Researcher: The target is a STAS domain-containing protein from Actinomycetota, and the binder is a 63-residue minibinder.

Target sequence: MNVIESAIGGVPLVVVEGDLDYSSKQEARDAVGEIFQGPFPPTSLLFDLTDCTFLDSGGLGVLLYALAQLPDHGWLGIIGASAGTNRVLTYTGFLDHERVRFFSSRSDAAATLAREKKLLQTRDRERMK

Starting binder: MSARERRRLIREKELEDILGDLRNIFKMWEKARSEGDEEEAEEIEELYLEFVDYYEEVEGEPD

Predicted structure:
Amino acid sequence: MNVIESAIGGVPLVVVEGDLDYSSKQEARDAVGEIFQGPFPPTSLLFDLTDCTFLDSGGLGVLLYALAQLPDHGWLGIIGASAGTNRVLTYTGFLDHERVRFFSSRSDAAATLAREKKLLQTRDRERMK
Amino acid sequence: MSARERRRLIREKELEDILGDLRNIFKMWEKARSEGDEEEAEEIEELYLEFVDYYEEVEGEPD
């Protein structure tokens, strides 16, 4: 399992490659902890699970940890994933949480965040074509 | 109805019941967390994750 840190639209991104499970969860949890222990902890966080091959209750614990670190007005975004991973996130009710967002791809996430930024600026009235 | 089909229907009902429990436990977790009751939230999280394991065990049983 590999954990890679990046960003989309100013929102920190944790990329998971391989299994996110009981045996691998600590590395992912440490990455989340480092993000929130910095001088400017984010209000929102993205997990890219596109290349996550397996998710169990251990891995869900990491996602719950991340959700708990975020403020009430923030959100946790999930990008991906395989059909098996999405099945787990769906039946557990995780994707139904009001502070959890789902994106089909990194480009979907980027486009969505860009539109929201334009709406907040109120002066940008052009829509993406 | 065959015995195999009957077992499948029973298992599907059990899985639906576990799904309902998972969603209720998740709501309990968020409530405890939002009220600042960290000890209760940790206990509920453990229960939630145990039910995820239980769901996977039942769902993964051979026909």

How does the starting design sit?

Modeller: Every structure and outcome here is a computed prediction, untested by experiment. The binder lays two helices across a mostly helical site. On helix 1, L19 and L22 rest against target Y91, while R23 hydrogen-bonds to the backbone of target T90 and forms a salt bridge with target D96. Binder F26 and W29 cover the patch around target L64, and binder E30 and R33 face the target's charged D72 and R99.

On helix 2, E45, Y48, L49 and V52 spread over the surface formed by target S57, L60, G61, L64 and T92. Binder D53 hydrogen-bonds to target S57, and binder Y55 and E56 meet target Y91, with E56 also pairing with target R87. Each round makes swaps in the parent, the best design so far.

Researcher: What do F26V and V52T do in the first round?

Modeller: They are predicted to weaken binding greatly. In the parent, the F26 ring lies against target L64, G93, F94 and H97, and V52 against target S57, L60 and T92. Valine lacks the ring's reach, and threonine puts a hydroxyl where a methyl was. Either could cost nonpolar contact, but the variant has no reliable placement to show which.

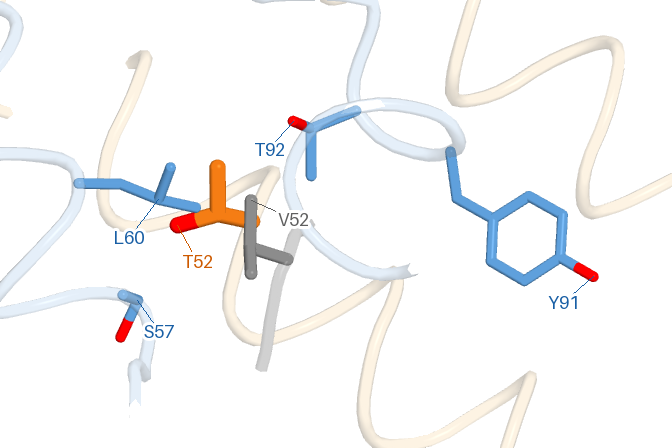
Binder swap V52T, with the old side chain in gray, the new one in orange, and target S57, L60, Y91 and T92 in blue. Dashes in these pictures mark polar contacts in a single prediction; the text counts only contacts that most of the models share.

Researcher: How about L22Y with E59W?

Modeller: That pair is predicted to weaken binding. Binder L22 touches target Y91, whereas the tyrosine lies against target T92 and G93. At binder position 59, a glancing contact with target R87 gives way to one with target Y91. Binder R23 also loses its hold on target T90 and G93, and F26 comes away from target L64. The added bulk may unsettle these neighbours, though neither swap can be singled out.

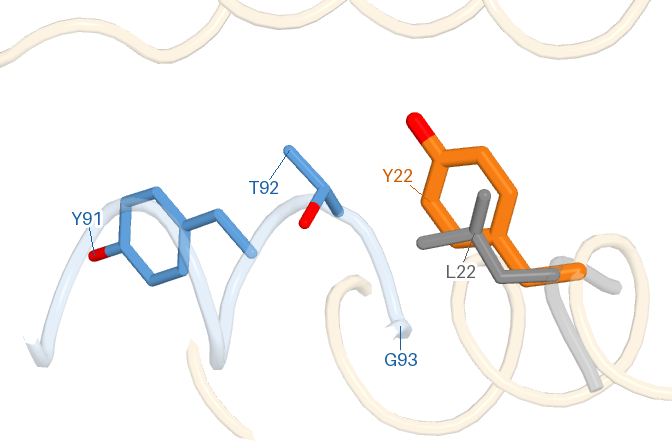
L22Y near target Y91, T92 and G93, with the old binder overlaid on the new pose.

Researcher: And Y48M alone, on helix 2?

Modeller: It is predicted to weaken binding. The tyrosine leans on target L64 and hydrogen-bonds to target T92, including its backbone. Where the variant sits is uncertain, but methionine keeps a greasy side chain while giving up the ring and hydroxyl, which suggests that hydrophobicity alone is not enough here.

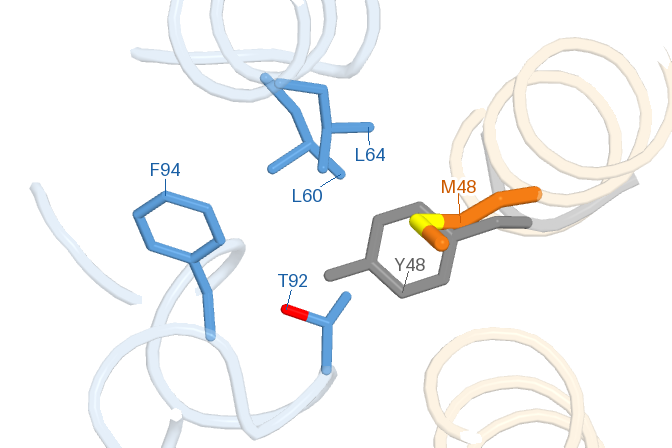
Y48M beside target L60, L64, T92 and F94.

Researcher: What happens when F26V comes with E45Q?

Modeller: Binding is predicted to weaken sharply, and no dependable bound arrangement emerges. Binder E45 touches target L64, and glutamine keeps its size while dropping the charge. Valine again removes the ring that spans target L64 to H97. F26V is the natural suspect, being shared with the first round, but it appears alone in neither.

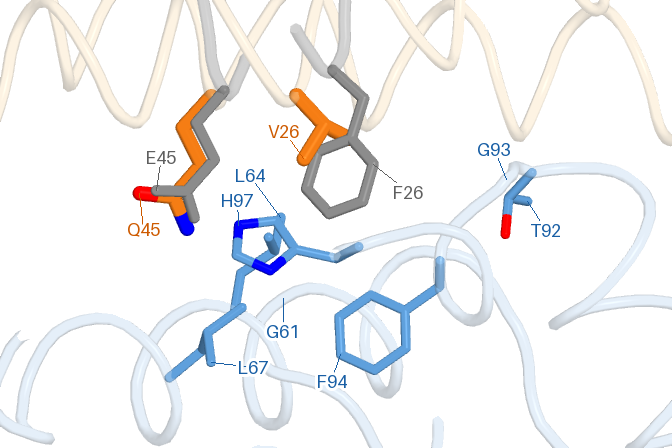
F26V and E45Q among target residues including L64, G93, F94 and H97.

Researcher: Round five combines E30K and Y48R. How does it fare?

Modeller: It is predicted to weaken binding by a wide margin. Binder E30 hydrogen-bonds to target H97 and pairs with target R99, although it is also near the acidic target D72. Lysine reverses both charge relationships. Arginine at 48 replaces the ring beside target L64 with a flexible, charged group, plausibly a poor match for a leucine. The new contacts cannot be assigned with confidence.

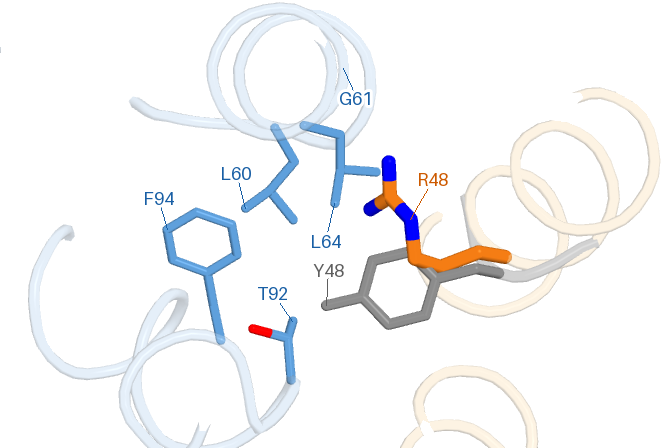
Y48R overlaid on the parent's pose, near target L60, G61, L64, T92 and F94.

Researcher: What does L49F do?

Modeller: This swap is predicted to weaken binding severely. The leucine fits against target S57, L60, G61 and L64, where the glycine lets it come close to the target helix. Phenylalanine is also nonpolar, but larger and stiffer, so it probably does not fit. That is an inference, since the variant finds no settled position.

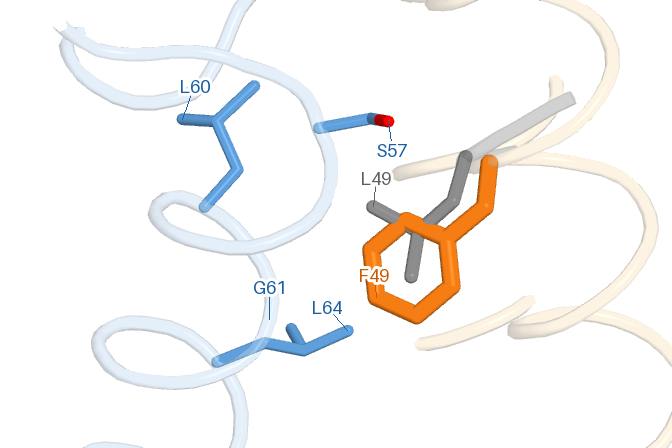
L49F facing target S57, L60, G61 and L64.

Researcher: And L49D at the same position?

Modeller: It too is predicted to weaken binding greatly, leaving the placement unresolved. Aspartate is shorter and would bring a negative charge up to target L60 and L64, where shedding water is costly. Taken with L49F, this suggests the spot needs both leucine's shape and its nonpolar character.

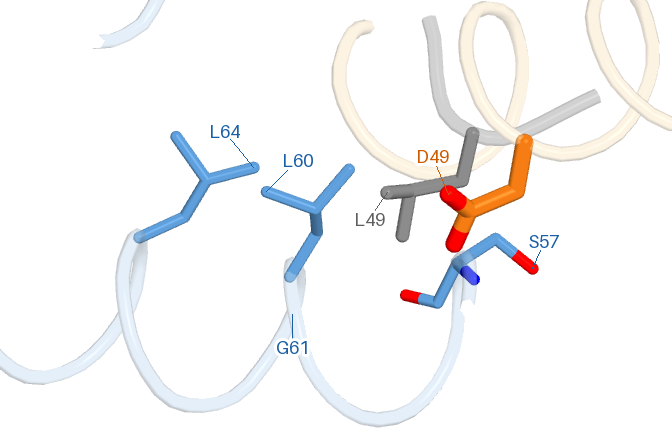
L49D superimposed on the parent's pose, with target S57, L60, G61 and L64.

Researcher: What comes of F26T with V52K?

Modeller: Together they are predicted to weaken binding. Threonine is too small to replace the ring against target L64 and F94, and lysine puts a long, charged chain where valine meets target L60 and T92. The setback is smaller than with F26V and V52T, but there are no trustworthy new contacts to explain why.

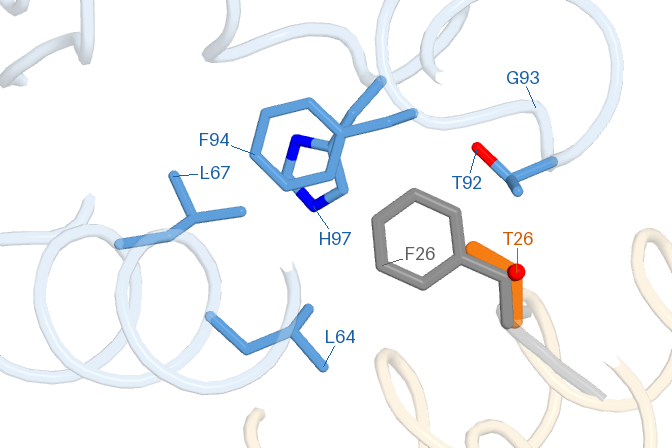
F26T laid over the parent's pose, near target residues including L64, G93, F94 and H97.

Researcher: How do W29M and V52N compare with the parent?

Modeller: They are predicted to weaken binding substantially. Binder W29 offers a broad face to target L64, L67 and A68, which slender methionine may cover poorly. Asparagine makes position 52 polar beside target L60. Both could erode hydrophobic packing, but their effects are inseparable and the variant's position is unclear.

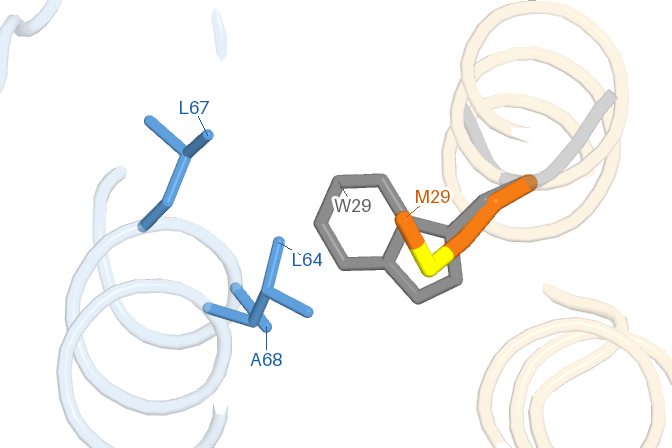
W29M overlaid on the parent's pose, beside target L64, L67 and A68.

Researcher: What about E59Y, near the end of helix 2?

Modeller: The swap is predicted to weaken binding. Binder E59 only grazes target R87, yet with tyrosine the binder cannot be placed reliably. So light a contact hardly explains that, though an acid near the arginine may supply useful attraction.

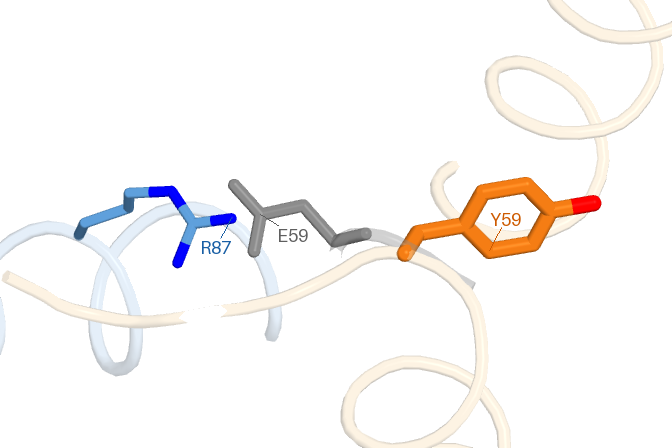
E59Y next to target R87.

Researcher: And the charge reversals R33E and D53K?

Modeller: They are predicted to weaken binding heavily, so the starting design is still the parent. Binder R33 touches target A68 and forms a salt bridge with target D72, which glutamate would repel, although it might attract target R99. Lysine at 53 may be unable to reproduce the aspartate's hydrogen bond to target S57. Without a credible pose, either remains a possible cause.

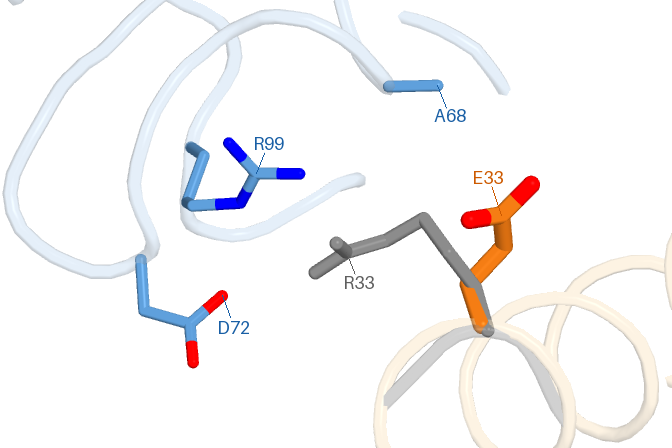
R33E set onto the parent's pose, with target A68, D72 and R99.

Researcher: What does E30S do on helix 1?

Modeller: It is predicted to strengthen binding greatly, and this variant becomes the parent. Serine keeps the hydrogen bond to target H97. It gives up glutamate's packing against that histidine and the salt bridge to target R99, but also removes a negative charge near target D72. Binder R33 no longer pairs with target D72 or sits close to target R99, and binder R23 loses contact with target G93. My inference is that a small, neutral hydrogen-bonding group suits this mixed-charge patch, where the salt bridges come with repulsion attached.

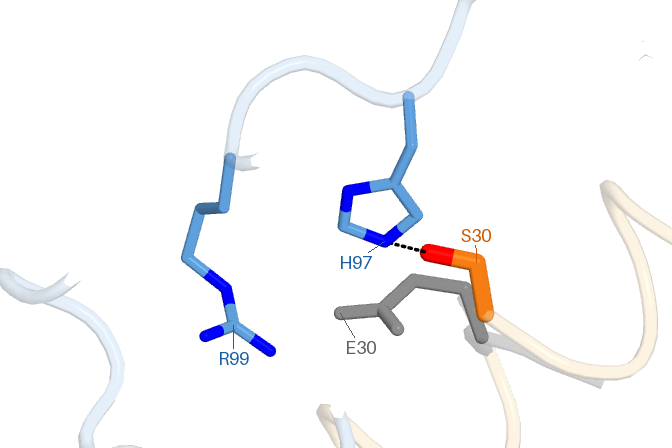
E30S beside target H97 and R99.

Researcher: With S30 carried forward, what follows from E38K and E45A?

Modeller: Binding is predicted to weaken sharply. Binder position 38 has no persistent target contact with either residue. Binder E45 rests against target L64, while alanine only brushes target L64 and A68. The whole binder shifts: L22 trades target Y91 for S57, L19 reaches target T92, and R33 leaves target A68. Binder R23 meets target Y91 and loses its bond to the target T90 backbone. The length of E45 may help seat the binder, but the charge reversal at 38 could also matter.

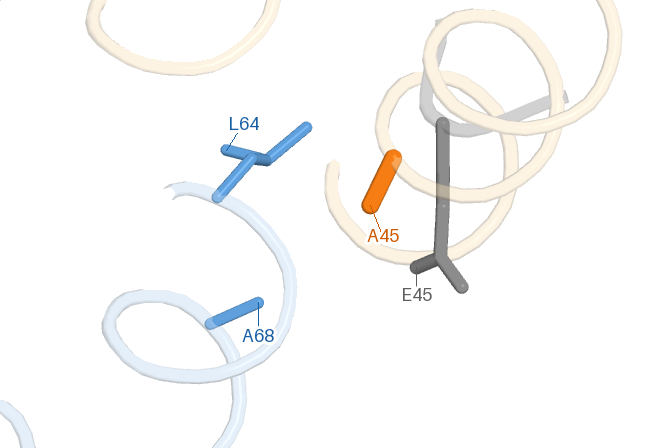
E45A near target L64 and A68, with the old binder superimposed on the new pose.

Researcher: What about V52I with E59D?

Modeller: They are predicted to leave binding about the same, so neither is kept. Isoleucine touches target S57 and T92, as valine does. In this parent E59 forms a salt bridge with target R87, and aspartate preserves it. Binder L49 loses contact with target L60, but the pair seems tolerated, perhaps because each swap conserves the original chemistry.

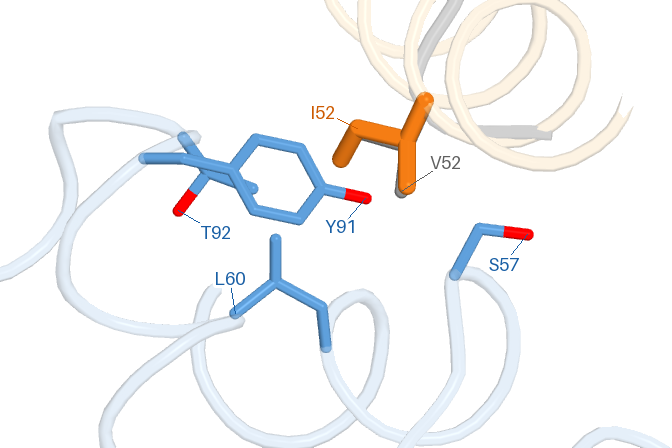
V52I among target S57, L60, Y91 and T92.

Researcher: How does the round with L19E and F51H turn out?

Modeller: It is predicted to strengthen binding, and both swaps join S30 in the new parent. Glutamate at 19 lies against target Y91 as leucine did, presumably through the nonpolar part of its side chain. Position 51 on binder helix 2 makes no lasting target contact before or after. Nearby, binder L22 gains contact with target T92, and R23 regains target G93. Helix 1 may settle more snugly, but the contacts do not show which swap is responsible.

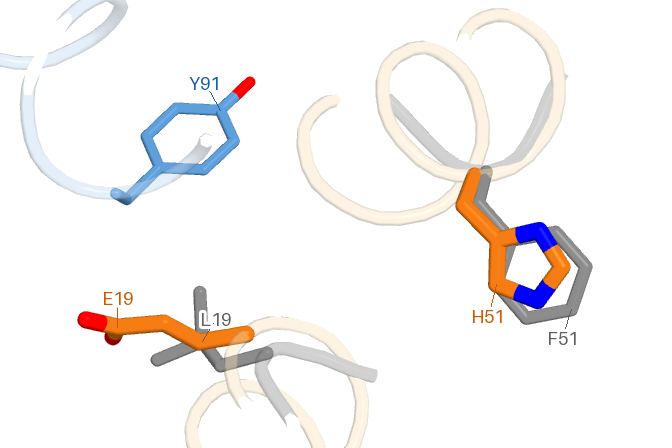
L19E and F51H, shown with target Y91.

Researcher: And Y48N on that parent?

Modeller: It is predicted to weaken binding greatly. Here the tyrosine presses against target L60 and L64 and hydrogen-bonds to the backbone of target T92. Asparagine scarcely reaches the leucines and loses the bond, while binder V52 loses target T92 as well. Together with Y48M, this suggests the position needs both nonpolar bulk and a far-reaching hydrogen-bonding group.

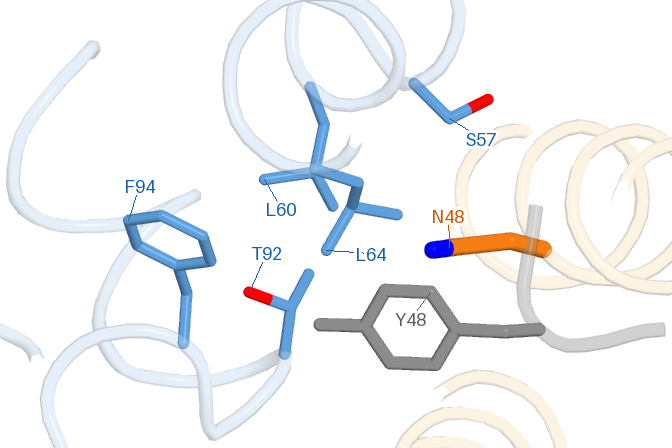
Y48N with target S57, L60, L64, T92 and F94.

Researcher: Which design is best overall?

Modeller: The one carrying L19E, E30S and F51H. It is predicted to bind far more strongly than the start, with a confidently modelled interface.

Final binder: MSARERRRLIREKELEDIEGDLRNIFKMWSKARSEGDEEEAEEIEELYLEHVDYYEEVEGEPD

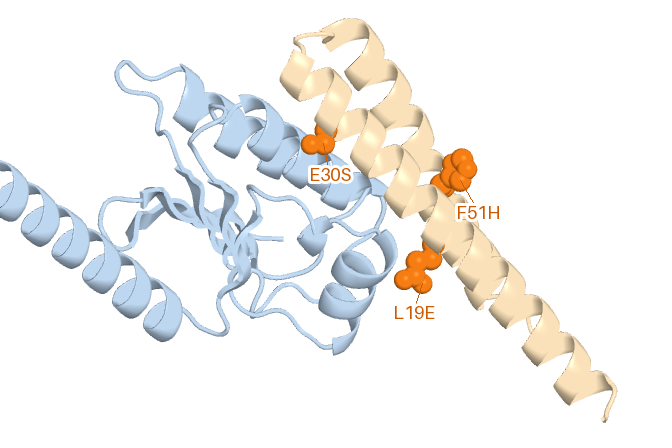
The whole final complex, with the target pale blue, the binder pale orange, and the side chains changed by L19E, E30S and F51H as orange spheres.

Researcher: What does this target want from a binder?

Modeller: The predictions favor a closely fitted nonpolar centre over target L60 and L64. Single swaps support tyrosine at binder 48, reaching the target T92 backbone, and leucine at 49 against target G61. Paired swaps suggest, less firmly, keeping the binder's aromatic F26 and W29, valine or isoleucine at 52, and a side chain longer than alanine at 45.

Around that centre, they favor small, neutral serine at binder 30 for target H97, and acids at 56 and 59 for target R87. Binder R23 ties down target T90 and D96, and D53 bonds to target S57. Binder L22, Y55 and E19 gather around target Y91, with E19 supported only alongside H51.

They argue against a ring or an acid at binder 49, replacing the tyrosine at 48, aromatics at 59, and glutamate at 30, whose salt bridge comes with a like charge close by.